# Designing a nanobody against a response regulator domain

The target is a response regulatory domain-containing protein from Verrucomicrobiota.

Target sequence: MQPGPETSLLDPSDNTALVCVDHQHDQTLLVAHLTHMAYKVHLSPSAEDILLKLQTNSYNVVIVSENFKGATPQTNPILREIVQQPGSQRRQHFVVLLSDHLPTDDAMSAFAQSVDLTINNRDLANFKPVLRRGLAQHRELYQPLHDALTTAAVM

Starting nanobody, numbered sequentially rather than by an antibody scheme: DVQLVESGGGLVQAGGSLRLSCAASGFTLSDSLLYWGRQAPGKGREWVSDIIGGDSSSYYASSVKGRFTISRDNAKNTLYLQMNNLKPEDTALYYCVKLEIYIGEPGPQVWGQGTQVTVSS

Predicted complex (target, then binder):
């Protein structure tokens, strides 16, 4: 039995990803890479359906284009939904923001956008190694907190 | 009913060329998302190339860019991969995959059985 709020990250049999991009090549590339990484990948034709999926499903990885369905970063309903989630629910998702403006794998950009990873669209061909590095770094952060001595006790 | 059949693989010397075909039946190729993938022995699957839309915009993995060319013939419902200047690291089972885009759960992806390409040094 695998109780706790991060159970989805510890249950590898059903790794799932949600892809919110419009461009067909980007869809094809992302789905191929995620499938090759053993993710079950969900797509959707609309922001409304994506919001429903986020409310009814648990996704380990969520990939969203900042301009999905003609949105702007300020009006993107998918980003708003994710950013507004309570901390425990928010941490169940590894959120990747695809942007024409933000630099790839820049921690300050990700922090400012309240996501876990940014990828500039010019670098999307390198999605797989970039995602693997981001996921590994995320695991390194949370694994010591779960397994090891309290920081106060060690210090 | 939906099928993908790859052909054109074989043994070739490094520097050589091969042309792979993926014959599609049961659906219209130009209305679908398809890509070429490959799997080398003991390694994971790798996306290689796709071709998108009626304007035939094409995309390639960095490892094959400039050497491989994807194309399609809508009248024959067939996807092609022209592979030039082949290298031993190109040795793999090459396959094409049809992706489904649906509301709700993703539909089953259709995989061909693949065609073996072996590049001798």
């Amino acid at each position: 039995m695998q109780p706790g709020p991060e159970t989805s990250l510890l249950d590898p049999s059903d790794n799932t990803a949600l892809v919110c991009v419009d461009h067909q090549h980007d869809q094809t590339l992302l789905v191929a890479h995620l499938t090759h990484m053993a993710y079950k990948v969900h797509l959707s034709p609309s922001a409304e359906d994506i919001l429903l999926k986020l409310q009814t499903n648990s996704y380990n990885v969520v990939i969203v284009s900042e301009n999905f369905k003609g949105a702007t970063p300020q009006t993107n309903p998918i980003l708003r939904e994710i950013v507004q989630q309570p901390g425990s629910q928010r941490r169940q998702h590894f959120v990747v923001l695809l942007s024409d403006h933000l630099p790839t794998d820049d921690a300050m950009s990700a922090f400012a956008q309240s996501v876990d990873l940014t990828i500039n669209n010019r670098d999307l061909a390198n999605f797989k190694p970039v995602l693997r590095r981001g996921l590994a770094q995320h695991r390194e952060l949370y694994q010591p907190l779960h397994d090891a001595l309290t920081t106060a006790a060690v210090m | 009913d939906v099928q993908l059949v790859e052909s054109g693989g074989g043994l070739v010397q490094a520097g050589g060329s091969l042309r792979l075909s993926c014959a599609a039946s049961g659906f219209t190729l130009s209305d679908s998302l398809l890509y070429w993938g490959r799997q080398a022995p003991g390694k994971g699957r790798e996306w290689v190339s796709d071709i998108i839309g009626g304007d035939s915009s094409s995309y390639y993995a960095s490892s094959v860019k400039g050497r491989f060319t994807i194309s399609r013939d809508n009248a024959k419902n067939t996807l092609y991969l022209q592979m030039n200047n082949l290298k031993p690291e190109d040795t793999a089972l090459y396959y094409c995959v049809k992706l489904e885009i649906y509301i709700g759960e993703p539909g089953p992806q259709v995989w061909g059985q693949g065609t073996q390409v072996t590049v001798s040094s």

Every structure and outcome here is a computed prediction about the binding interface, not a measurement.

## The binding loops and their surroundings

Problem: The first trial makes the swap G107A in the binder's CDR3, where Gly107 has no lasting contact with the target. What does an added methyl group do?

Solution: Predicted binding is reduced, and the variant cannot be placed reliably on the target. The contacts offer no explanation.

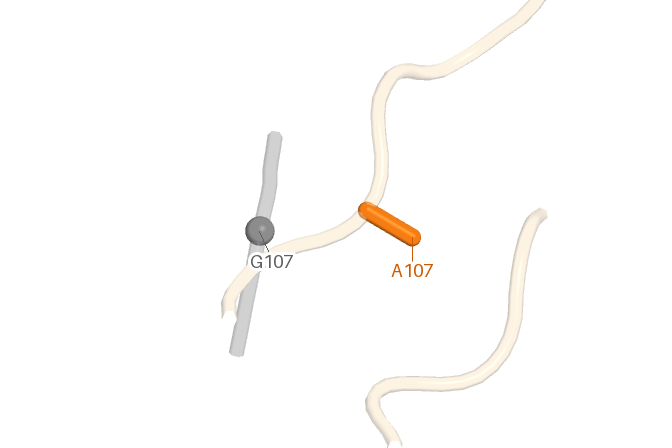
The G107A site has no target residue near enough to draw; close-ups show old side chains in gray, new ones in orange and target residues in blue. These views use one predicted model apiece and draw its polar contacts as dashes; the text goes by what most predictions agree on, which may be fewer bonds.

Problem: In CDR2, Tyr59 rests against target His25. How does Y59I compare with the starting design?

Solution: The calculation disfavors it and finds no dependable pose. A flat ring may suit the histidine better than a branched aliphatic chain does.

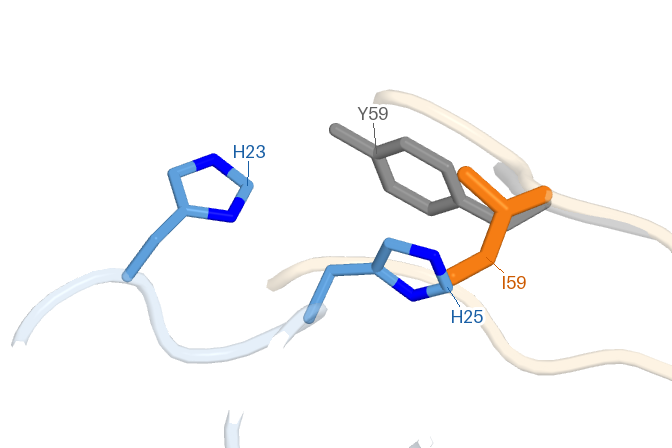
Y59I, overlaid on the earlier pose, with target His23 and His25.

Problem: Binder Glu105 only grazes target His42. What happens when E105A removes its charge?

Solution: The swap is predicted to impair binding. The binder's placement becomes uncertain, which so faint a contact does not readily explain.

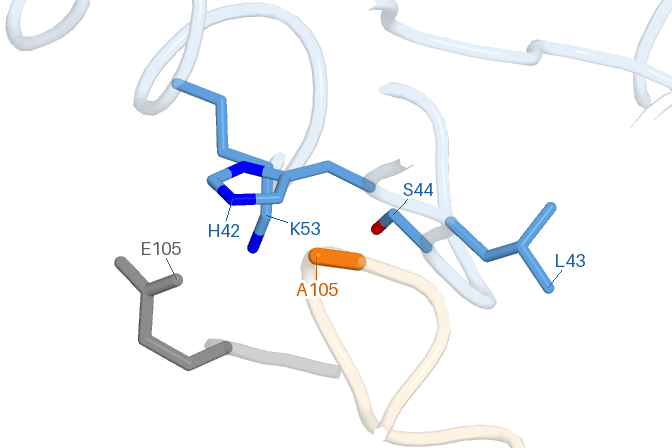
E105A, overlaid on the earlier pose, with target His42, Leu43, Ser44 and Lys53.

Problem: Binder Tyr102 brushes target Leu43, Ser44 and Pro45. How does Y102V fare?

Solution: Predicted binding is reduced, with no trustworthy model of the complex. The tyrosine might support the shape of CDR3 more than it grips the target.

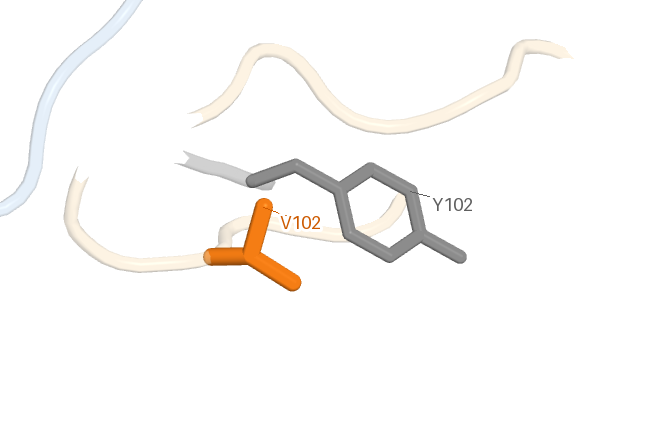
Y102V, overlaid on the earlier pose, with no target residue close enough to show.

Problem: In CDR1, Tyr35 lies against target Thr28 and Ala32 and hydrogen-bonds to His36. What follows from Y35L?

Solution: This trial is disfavored, so the starting design remains the current lead. No clear pose emerges, perhaps because leucine has neither the reach nor the hydroxyl to bond with the histidine.

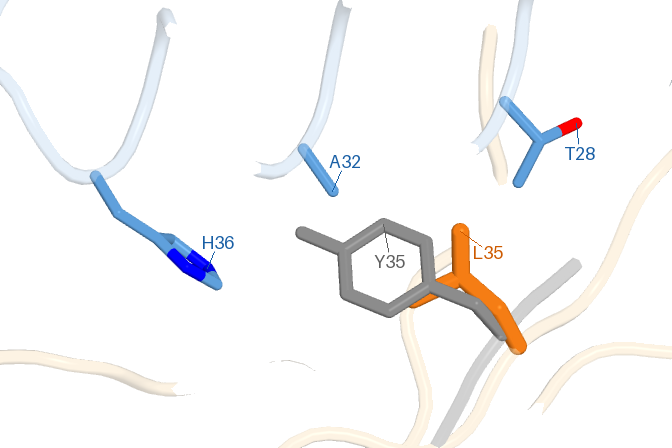
Y35L, overlaid on the earlier pose, with target Thr28, Ala32 and His36.

## CDR2 and the start of the target helix

Problem: Binder Ile52 sits against target Gln24 and His25. What is the effect of I52T, which keeps the branching but adds a hydroxyl?

Solution: Predicted binding is greatly improved, and this variant becomes the current lead. Thr52 keeps both contacts, and the backbone of binder Gly53 gains a hydrogen bond to target Gln24, although binder Ile103 loses its packing against target Pro45. The smaller, more polar side chain probably lets CDR2 settle against this polar patch.

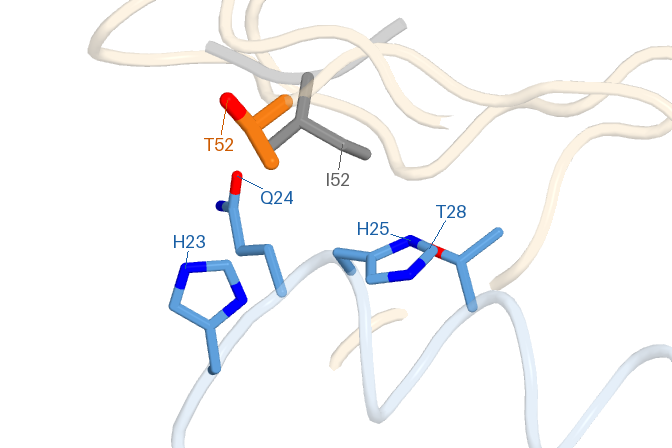
I52T with target His23, Gln24, His25 and Thr28.

Problem: Binder Thr52 now touches target Gln24 and His25. What does T52Q, a longer polar side chain, do there?

Solution: It is predicted to impair binding. Gln52 touches only Gln24, and binder Tyr35 loses packing against target His36, while the backbone of binder Arg45 gains a hydrogen bond to that histidine. Compactness seems to matter here as well as polarity.

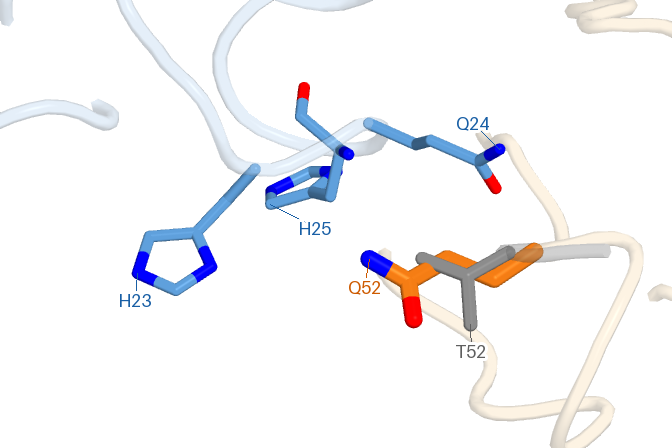
T52Q with target His23, Gln24 and His25.

## Rings facing target histidines

Problem: In CDR3, Pro106 leans on target His42. How does the current lead respond to P106L?

Solution: Predicted binding is sharply reduced, and the binder finds no convincing position. Proline restricts the backbone, which may help this version of the loop hold its shape.

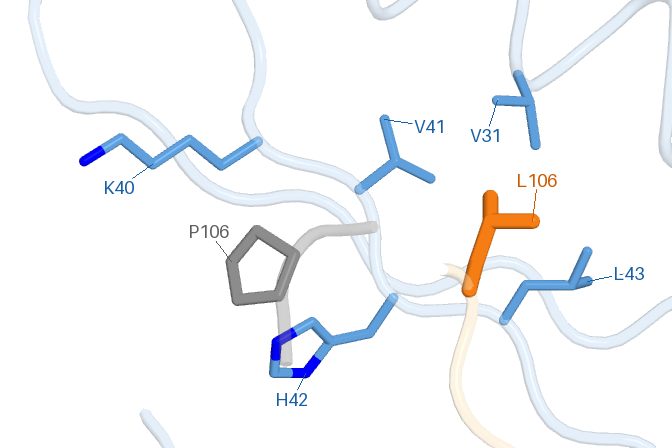
P106L, overlaid on the earlier pose, with target Lys40, Val41 and His42.

Problem: In the current lead, Tyr59 contacts target His23 and His25. What comes of Y59V?

Solution: The calculation strongly disfavors it and yields no reliable pose. Together with Y59I, this suggests that these histidines prefer a broad aromatic surface to a smaller branched one.

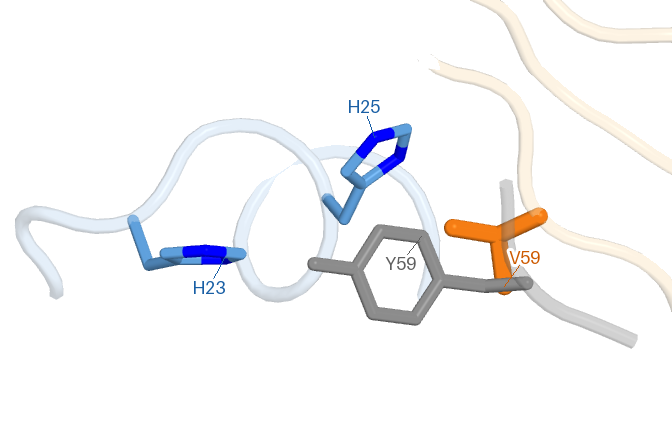
Y59V with target His23 and His25.

## CDR3 across the helix and strand

Problem: Binder Leu99 nestles against target Thr28 and Val31. Does L99I, a swap between isomers, make a difference?

Solution: It is predicted to improve binding and is carried forward. Ile99 keeps both partners, and the backbone of binder Gly104 gains a hydrogen bond to target Lys53. Branching nearer the backbone may steer the rest of CDR3 while preserving its nonpolar fit.

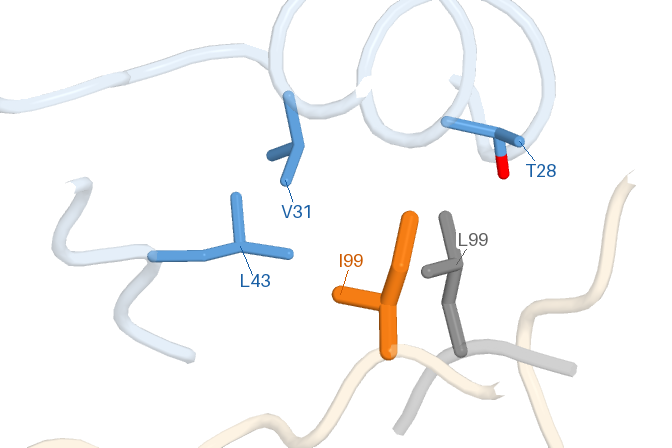
L99I with target Thr28, Val31 and Leu43.

Problem: Binder Glu105 now skims target Lys53, and binder Gly107 has no steady partner. What happens with E105G and G107A together?

Solution: The pair is favored, and both swaps join the current lead. Ala107 forms a backbone-to-backbone hydrogen bond with target Val41, in a strand, while Gly105 lightly touches target His42 and Lys53. Binder Pro106 gains contact with target Lys40, the backbone bond to Lys53 passes from binder Gly104 to Ile103, and binder Tyr95 loses its hydrogen bond to target His36.

Moving the flexible glycine may let the loop lie along the strand. Neither swap can take the credit alone: G107A was disfavored in the starting design, and E105G is untested by itself.

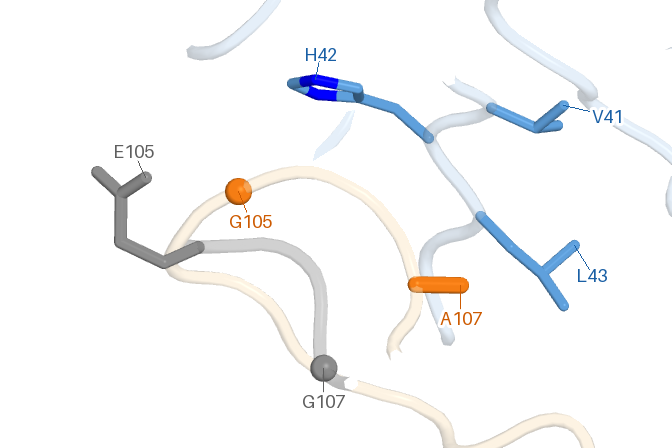
E105G and G107A, with the old binder overlaid on the new pose, beside target Val41, His42 and Leu43.

Problem: Binder Ile99 covers target Thr28 and Val31. How does I99M, with its unbranched chain, compare?

Solution: Predicted binding is much reduced. Met99 retains only Val31, and binder Ile103 loses its backbone bond to target Lys53, though binder Arg45 gains one to target His36. Flexible methionine probably braces the loop less well than a branched residue.

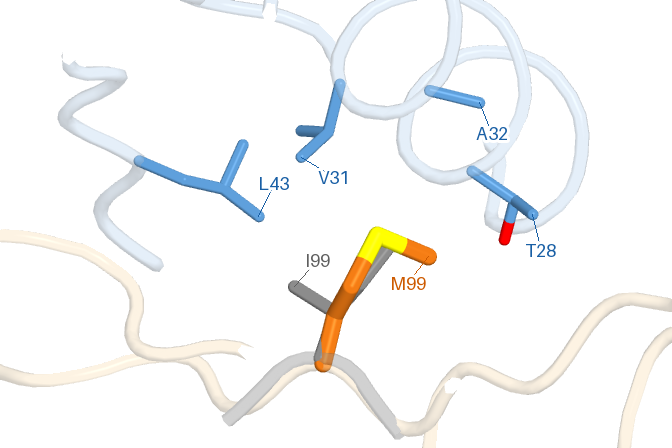
I99M with target Thr28, Val31, Ala32 and Leu43.

## CDR1 and the tip of CDR3

Problem: Binder Leu33 touches target Gln24, and binder Pro106 touches target Lys40 and His42. What does combining L33T with P106L do?

Solution: The combination is predicted to impair binding. Thr33 hydrogen-bonds to Gln24 and meets target Thr28, while Leu106 keeps proline's partners. Binder Tyr95 regains its bond to target His36, and binder Ala107 reaches target Leu43. However, binder Ile101 lets go of target Pro45, and binder Ile103 loses target Asp49 and the bond to Lys53. These losses at the loop tip may outweigh the gains.

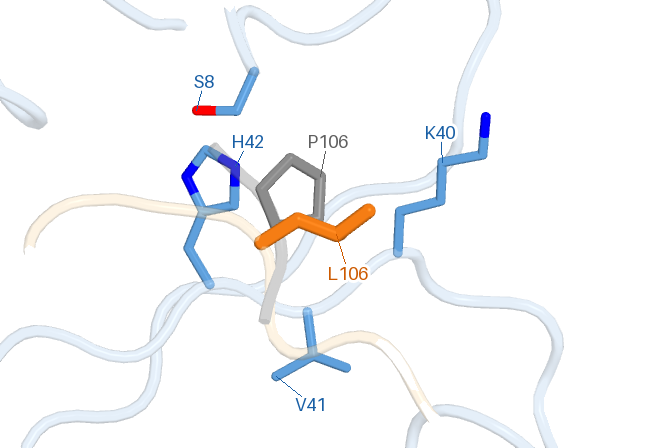
P106L with target Ser8, Lys40, Val41 and His42.

Problem: The current lead still has Leu33 against target Gln24. What does L33T do alone?

Solution: It is heavily disfavored. Thr33 touches target Thr28 without bonding to Gln24, and the same contacts at the CDR3 tip disappear. Leucine's bulk may therefore help position that loop. The milder result of the pair suggests that the effect of P106L depends on the surrounding sequence.

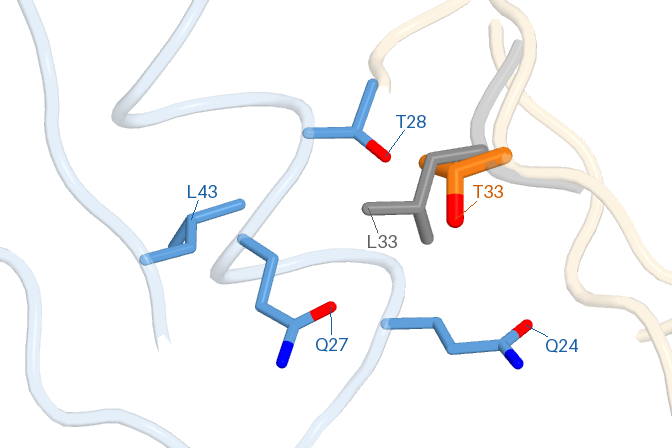
L33T with target Gln24, Gln27, Thr28 and Leu43.

Problem: Binder Ile101 contacts target Leu43 and Pro45, while binder Ile103 contacts target Pro45 and Asp49 and bonds through its backbone to Lys53. How do I101V and I103P fare together?

Solution: Predicted binding is reduced. Val101 keeps only Leu43, Pro103 scarcely reaches Asp49, and binder Pro106 loses target Lys40. Shorter reach or a constrained backbone could be responsible, but this trial cannot separate the swaps.

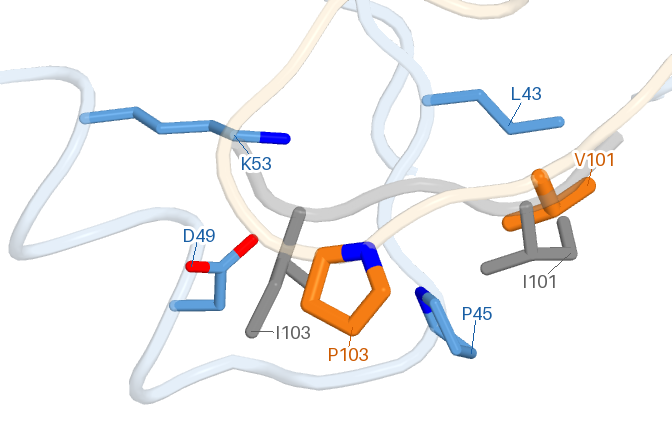
I101V and I103P with target Leu43, Pro45, Asp49 and Lys53.

Problem: What if binder Ile101, still resting on target Leu43 and Pro45, is enlarged by I101Y?

Solution: Predicted binding is essentially unchanged, so the current lead keeps isoleucine. Tyr101 retains both partners, adds target Gln27 and Ser44, and hydrogen-bonds to Gln27. The backbones of binder Tyr102 and Gly105 bond to target Lys53, while binder Ile103 loses Pro45. There appears to be room for a ring, but extra contacts need not bring a net gain.

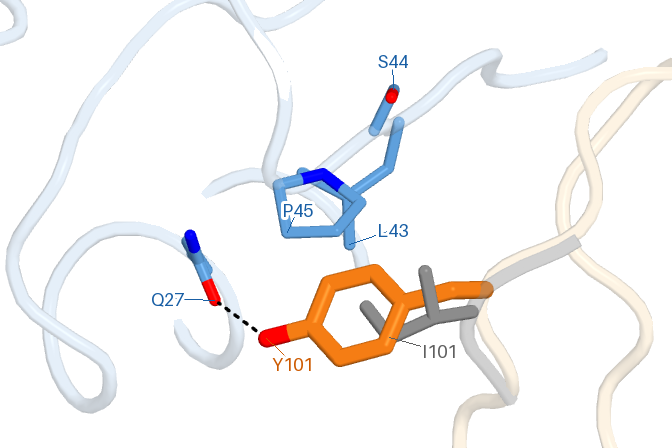
I101Y with target Gln27, Leu43, Ser44 and Pro45.

## Hydrogen bonds along the helix

Problem: Binder Tyr35 bonds to target His36 and touches Thr28 and Ala32, while binder Asp50 bonds to target His25 and lies against it and Thr28. What results from Y35R with D50R?

Solution: The pair is predicted to impair binding severely, leaving no credible pose. Two long, positive side chains probably fit poorly where tyrosine and aspartate paired with histidines, though the share of each swap is unknown.

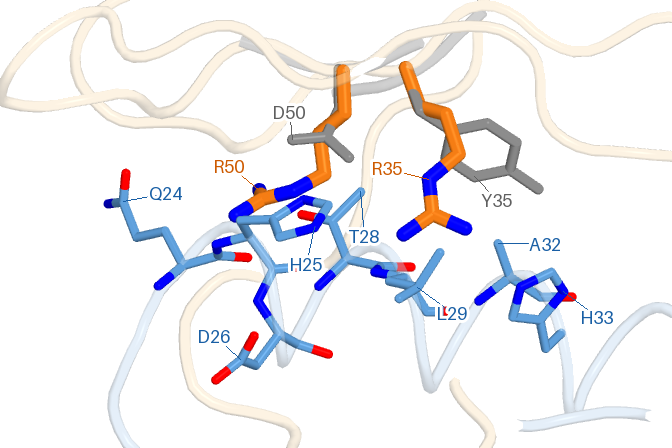
Y35R and D50R, overlaid on the earlier pose, with target residues including His25, Thr28, Leu29 and Ala32.

## The whole interface

The best design comes from the eleventh trial and carries I52T, L99I, E105G and G107A. Its predicted binding is greatly improved over the start, and its interface is modelled with confidence.

Final sequence: DVQLVESGGGLVQAGGSLRLSCAASGFTLSDSLLYWGRQAPGKGREWVSDITGGDSSSYYASSVKGRFTISRDNAKNTLYLQMNNLKPEDTALYYCVKIEIYIGGPAPQVWGQGTQVTVSS

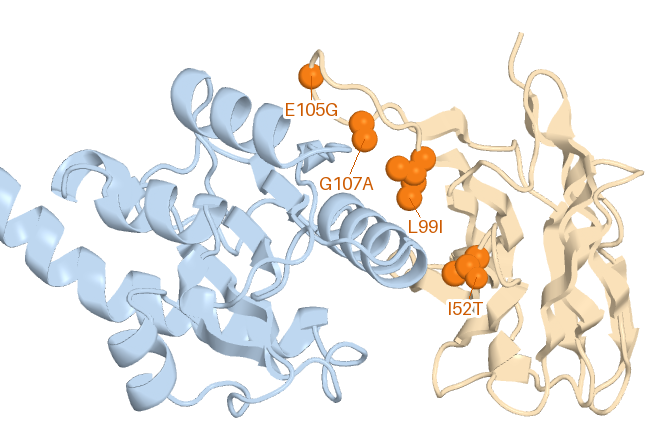
The final complex, with the target pale blue, the binder pale orange and side chains that differ from the start as orange spheres.

Along the target helix from Gln24 to His36, the predictions favor a compact polar residue at binder position 52, an aromatic ring at 59, leucine at 33 and isoleucine at 99, with Tyr35 and Asp50 hydrogen-bonding to the target's histidines. Binder Arg45, Trp47, Gln109 and Trp111 also contact this helix, but no trial tests them.

Around the target strand and Pro45, the predictions favor large side chains at binder positions 101 to 103, with isoleucine and tyrosine about equal at 101. They also favor Gly105, Pro106 and Ala107 together, in a loop whose backbone bonds to target Val41 and Lys53.

In the binder, the calculations argue against trading the tested tyrosines for smaller aliphatic residues, placing long flexible chains at 52 or 99, shrinking Leu33 or the CDR3 tip, and putting arginines at both 35 and 50.